An exposed isoleucine sits at the heart of this site on an acyl carrier protein from Bacillales. It belongs to a hydrophobic stripe along one helix, bordered by polar and acidic side chains. The binder is an 87-residue minibinder.

Target sequence: MNETIINEIKNTLMELKVLNLRIDEINPEQEIIYYGIQSVHFIQLIVKLETKYNIEFDDEVLHINKLSTVNKIAMYIEKKLDGENSIQIS

Starting design: MEEEEDEEDEIDVEEFAFLFLELFKDFYGDDGIDEEDLKEAYSFAKYIFKNAKNDEERIILLIRFLRLARRGPKRGKRIVPILKKLR

In silico complex, binder last:
């Protein structure tokens, strides 16, 4: 699990300024909807992460139910970054 | 009534359009964005909201068009005429 990516996602959640959260209150295994994240906040989160990492999330994972936790988002980002280094793997 | 028990179906059209506008402005800052451009972006967001069947599709469409805006003009060229053509 990449702690740098996890921390960046937590920081991005704090940037939304729609949640009254401290970064240590964000459990990477907890569904983000638990914290009051709704579809509009999810959109903001994804767009910001795409900009920060210069990646594009696949349409099929653009569901709050699929990328429902900080861990899942972090794993997806890590895979995208690794995949760009070794995309020959199918 | 309890026919529409979609716990995630909470996007209001005005919130959706305002969110698009805020994210759209973030790409340009002061470069090439005026009130006419903002009105067209707002109108376009409402259009895609009404054409999408649910919040899932609204998210996908919104992100796709924001990516288009991000890749668009590099030197303050306006993306709004492109958004008009997509309607």
């Amino acid at each position: 699990m990449n702690e740098t990516i996890i921390n960046e996602i937590k920081n991005t959640l704090m940037e939304l300024k729609v949640l009254n959260l401290r970064i240590d209150e964000i459990n990477p295994e907890q569904e983000i909807i638990y914290y009051g994240i709704q579809s509009v906040h999810f959109i903001q989160l994804i767009v910001k992460l795409e900009t920060k990492y210069n990646i594009e999330f696949d349409d099929e994972v653009l569901h709050i139910n699929k990328l429902s936790t900080v861990n899942k988002i972090a794993m997806y980002i890590e895979k995208k970054l690794d995949g760009e280094n070794s995309i020959q793997i199918s | 009534m309890e026919e529409e028990e979609d716990e995630e179906d909470e996007i209001d059209v005005e919130e959706f359009a305002f969110l698009f506008l805020e994210l759209f402005k973030d790409f340009y800052g002061d470069d090439g964005i005026d009130e006419e451009d903002l009105k067209e972006a707002y109108s376009f967001a409402k259009y895609i909201f009404k054409n999408a069947k649910n919040d899932e599709e609204r998210i996908i469409l919104l992100i796709r068009f924001l990516r288009l805006a991000r890749r668009g003009p590099k030197r303050g060229k306006r993306i709004v005429p492109i958004l008009k053509k997509l309607r």

All structures here are predicted, and each effect comes from comparing modelled interfaces, with nothing measured.

At the start, the binder's first and third helices cover the stripe, which includes target V40, I43 and V47. Binder R64, R67 and R71 meet the acidic patch formed by target E50, E56 and D59. Each new design is built on and compared with the best so far, the working design.

The first design substitutes E to S at position 10, E to H at 56 and L to Y at 62, and its rank is essentially unchanged. Binder H56 still rests against target H63 but hydrogen bonds to the backbone of target L62 instead. Binder Y62 covers target I43 as the leucine did, and position 10 stays clear of the interface.

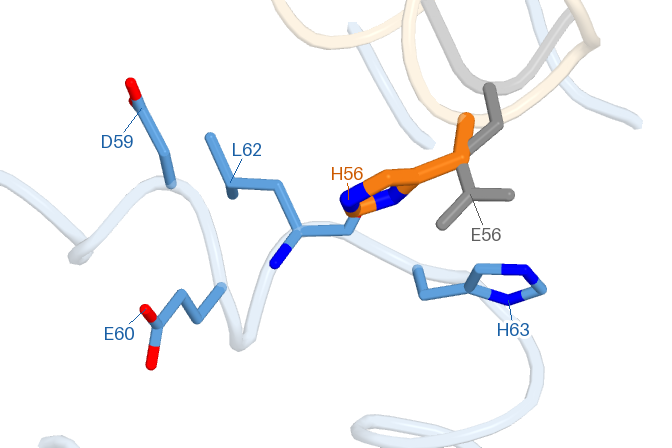
E to H at position 56 near target D59, E60, L62 and H63, with the old side chain gray, the new one orange and the target blue. Only one of the repeated predictions is pictured each time, with dashes for its possible hydrogen bonds; some don't hold up in repeat predictions, and the text doesn't count them.

With I to V at position 11, E to Y at 56, I to L at 59 and R to F at 64, the modelled interface deteriorates sharply. The binder can no longer be placed reliably, so explanations are tentative. Phenylalanine cannot keep the salt bridge to target D59, and leucine may fit differently where binder I59 lay against target S39, F42 and I43.

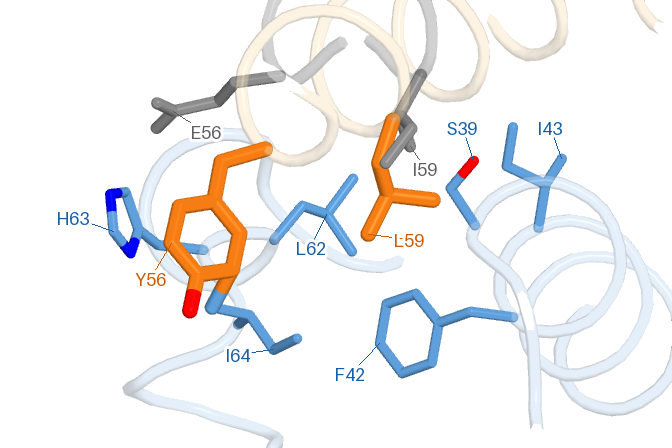
I to L at position 59 and E to Y at 56, with target S39, F42, I43 and H63.

Next come E to V at position 56, I to Q at 59 and I to V at 60. This design ranks lower, and its binding mode is uncertain. A polar glutamine may be a poor match for target F42 and I43, though the other substitutions could contribute.

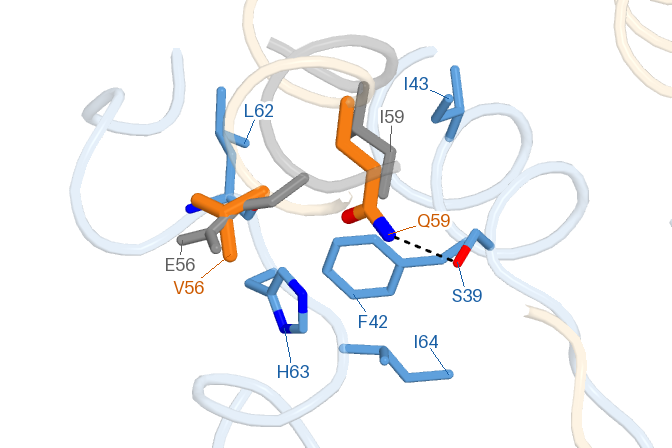
I to Q at position 59 and E to V at 56, with target F42, I43 and H63.

Combining E to D at position 8, L to I at 23, D to N at 55 and I to P at 60 is predicted to be deleterious. No dependable placement emerges. Proline could distort the third helix, and branching nearer the backbone may disturb the fit that binder L23 had with target V47.

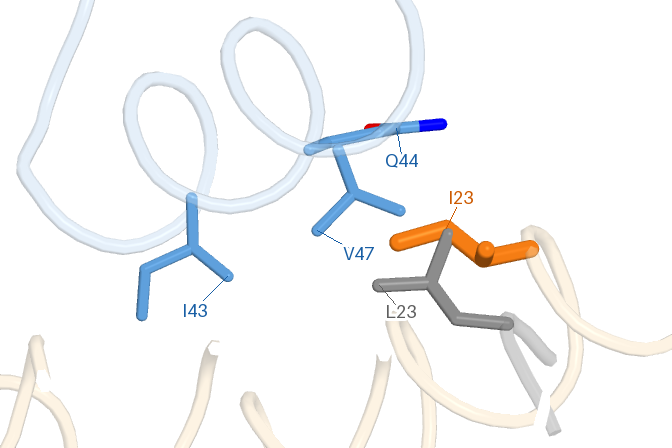
L to I at position 23, with target I43, Q44 and V47.

A design with E to V at position 8, E to D at 56, L to M at 66 and R to F at 67 ranks far lower, again with an unsettled pose. Binder R67 had paired with target E50 and D59 and hydrogen bonded to the backbone of target F57. Phenylalanine can do none of this.

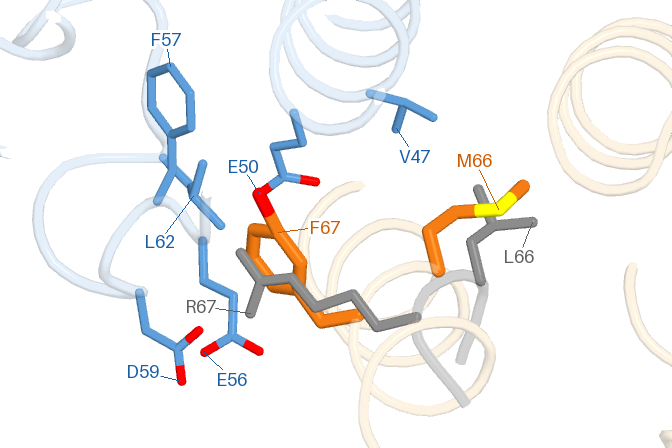
R to F at position 67 and L to M at 66, with target V47, E50, F57 and D59.

L to Y at position 23, R to M at 67 and R to H at 70 bring a steep fall in rank. The model offers no trustworthy complex to inspect. Methionine has much of arginine's reach without its charge, which may matter beside the target's acids, while tyrosine might crowd target V47.

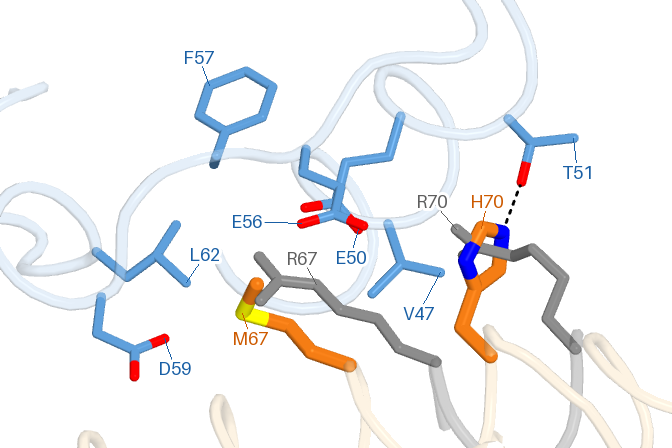
R to M at position 67 and R to H at 70, with target E50, T51 and D59.

After E to Y at position 10, R to S at 64 and R to Y at 71, the modelled interface deteriorates. The pose is doubtful, but the arginines had formed salt bridges with target D59 and E56, and neither replacement supplies a positive charge.

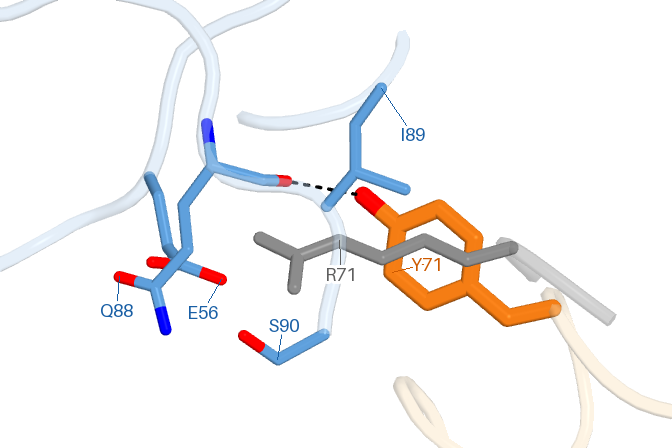
R to Y at position 71, with target E56 and the chain's end, Q88 to S90.

F to Y at position 16, L to A at 62 and R to K at 75 rank far higher, and this becomes the working design. Binder Y16 lies against target V40 and I43, where the phenylalanine had no lasting contact. The small A62 still touches I43, perhaps letting the helices settle differently, while K75 stays away from the target.

Contacts shift elsewhere too. Binder D26 pairs with target K48, binder D55 hydrogen bonds to target S39, and binder L66 meets target V47. Binder I11 leaves the interface, and R67 loses its bridge to target D59. The gain cannot be assigned to one substitution.

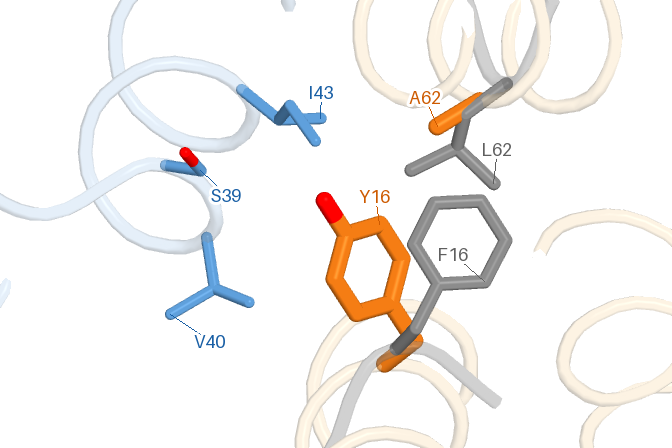
F to Y at position 16 and L to A at 62, with target S39, V40 and I43.

The design with L to A at position 19, F to I at 20 and D to E at 26 ranks lower. Binder L19 had covered target V40, I43 and Q44, whereas alanine only grazes V40 and Q44. Yet binder I20 reaches I43 and E26 keeps the bridge to target K48, so the contacts leave the cause unclear.

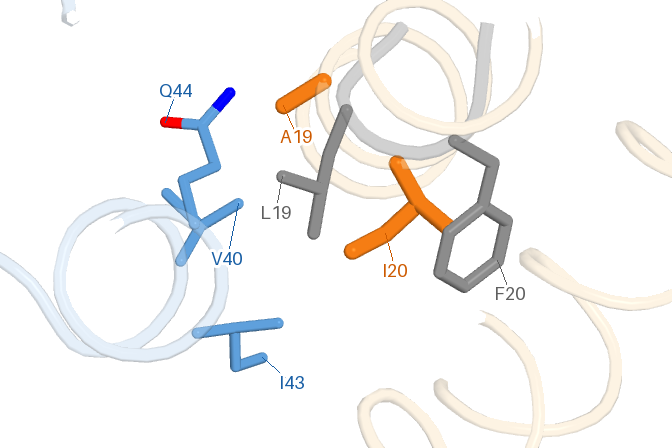
L to A at position 19 and F to I at 20, with target V40, I43 and Q44.

L to F at position 19, E to F at 22, E to K at 56 and R to E at 70 are predicted to be strongly deleterious. Binder F19 keeps the leucine's partners, but Y16 loses target I43, and binder L23 and F27 lose target V47. The larger ring may prop the helix away. Binder E70 still hydrogen bonds to target T51, though it brings negative charge toward the acidic patch.

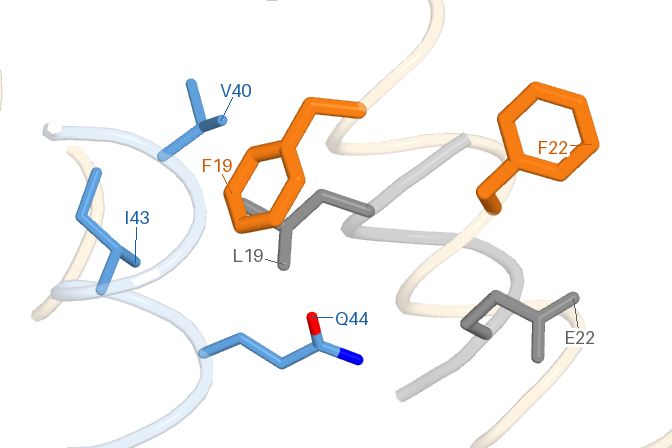
L to F at position 19 and E to F at 22, with target V40, I43 and Q44.

With D to R at position 12, E to Q at 15, L to A at 19 and Y to V at 42, the modelled interface improves, giving a new working design. Binder A19 rests on target Q44 alone, Q15 brushes target Q38 and V40, and D55 sits closer against target S39. Positions 12 and 42 make no lasting contact. Since A19 also appeared in a lower-ranked design, its effect seems to depend on its companions.

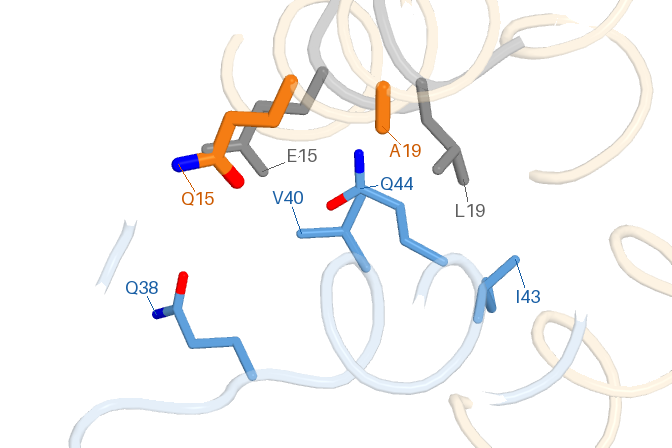
L to A at position 19 and E to Q at 15, with target Q38, V40, I43 and Q44.

E to T at position 14, F to I at 20 and E to A at 56 are predicted to be neutral. Binder T14 and I20 are out of contact, and A56 gives up the hydrogen bond to target H63, suggesting that this bond adds little.

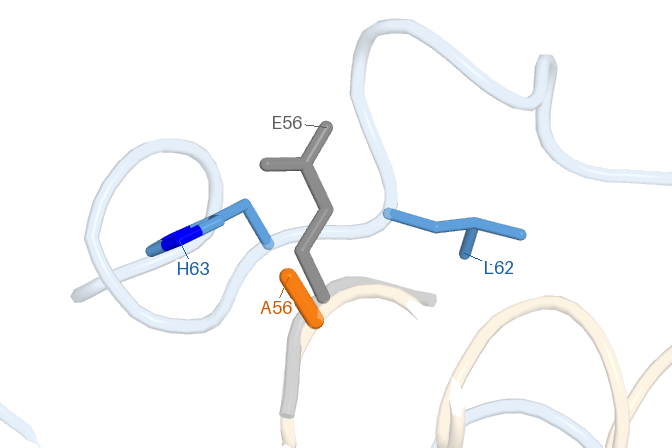
E to A at position 56, with target L62 and H63.

A to L at position 19, L to H at 23 and R to K at 64 send the rank far lower. Binder L19 regains its old contacts and K64 still pairs with target D59. However, binder L23 had nestled against target Q44, V47 and K48, and the more polar histidine only skims V47. Binder F27 also loses V47, so poorer coverage there is a plausible cause.

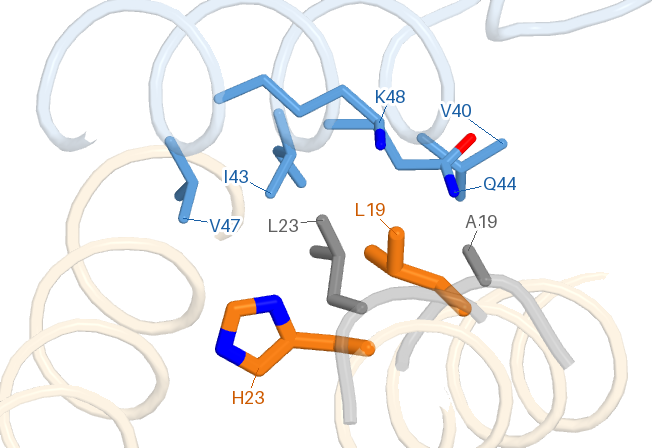
A to L at position 19 and L to H at 23, with target I43, Q44, V47 and K48.

The rank holds steady with E to S at position 3, D to E at 26 and E to S at 56. Binder E26 keeps the bridge to target K48, despite nearing the like-charged target E15. Binder S56 preserves a hydrogen bond to target H63, and position 3 is outside the interface.

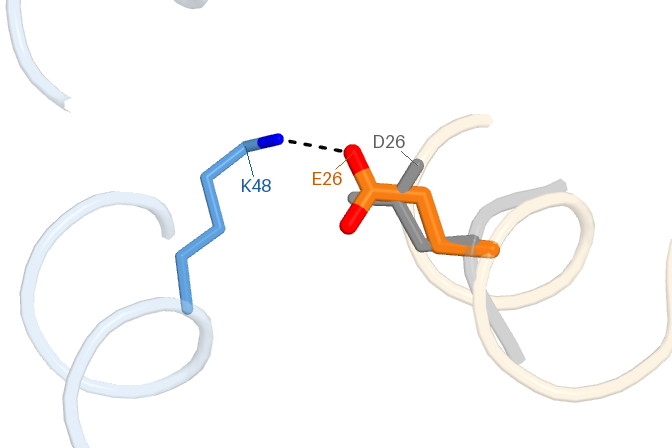
D to E at position 26, with target K48.

For A to P at position 19, F to L at 20 and R to K at 70, the modelled interface deteriorates markedly. Binder P19 touches target V40 and Q44, but proline lacks the backbone hydrogen a helix needs. Binder L20 loses a faint contact with target I43, and K70 hydrogen bonds to target T51 without the arginine's close packing.

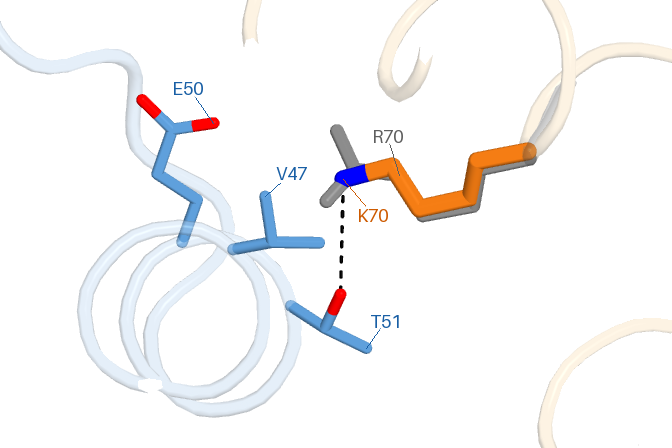
R to K at position 70, with target V47, E50 and T51.

L to A at position 21, I to V at 33 and L to A at 68 are predicted to be beneficial and pass into the working design. None has a lasting target contact before or after, so contacts cannot explain the gain. Smaller side chains may adjust the binder's own packing.

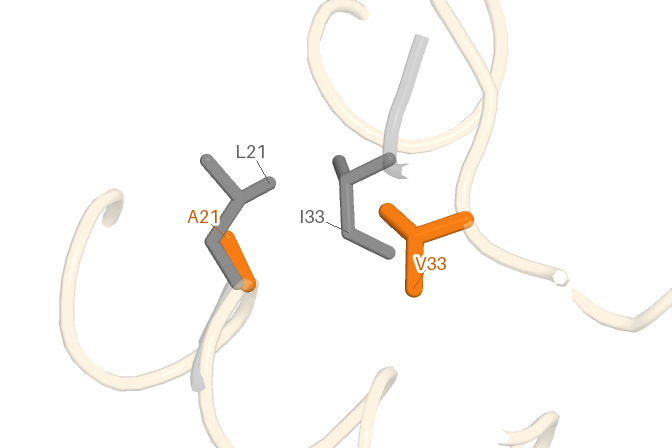
L to A at position 21 and I to V at 33, with no target residue close enough to show.

Substituting I to V at position 11, E to A at 56 and R to Q at 87 leaves the rank about level. Positions 11 and 87 are off the interface, and again losing the hydrogen bond to target H63 has no evident cost.

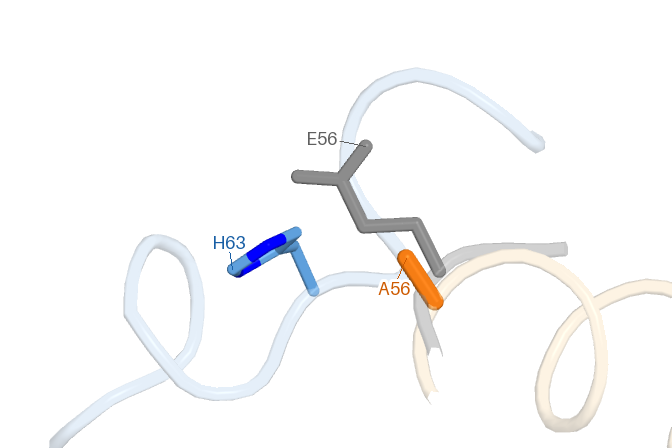
E to A at position 56, with target H63.

A design carrying Y to L at position 16, L to T at 23, I to T at 60 and R to Y at 64 ranks much lower. Binder L16 and T23 only skim the stripe that their larger predecessors covered, while T60 remains peripheral. Binder Y64 trades the salt bridge to target D59 for a hydrogen bond and packing. Any of these could contribute.

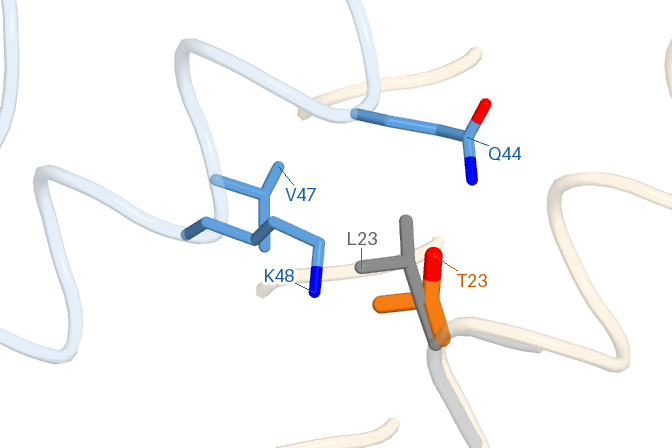
L to T at position 23, with target Q44, V47 and K48.

The best design overall is therefore the one that introduced binder A21, V33 and A68, on top of Y16, A62 and K75, then R12, Q15, A19 and V42. It ranks far above the start, and its interface is predicted with confidence.

Final design: MEEEEDEEDEIRVEQYAFAFAELFKDFYGDDGVDEEDLKEAVSFAKYIFKNAKNDEERIILAIRFLRAARRGPKKGKRIVPILKKLR

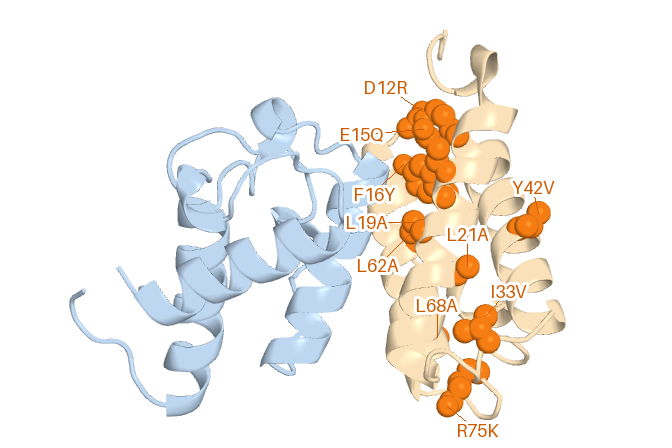
The final complex, with the target pale blue, the binder pale orange and side chains that differ from the start as orange spheres.

The predictions favor close hydrophobic coverage of the target's stripe. Binder Y16, I59 and a small A62 surround target I43, binder L23, F27 and L66 cover target V47, and binder I63 meets target I46 and L62. Around this core they favor arginines at binder positions 64, 67 and 71 facing the acidic patch, R70 against target T51, an acid at 26 for target K48, and D55 beside target S39. Binder position 56 tolerates alanine, serine or histidine.

They disfavor proline within the contacting helices, an aromatic ring at binder position 19, and replacing binder L23, I59 or the interface arginines, even with lysine. Every design making such a change ranks lower, although each carries other substitutions too, so these are patterns across combinations.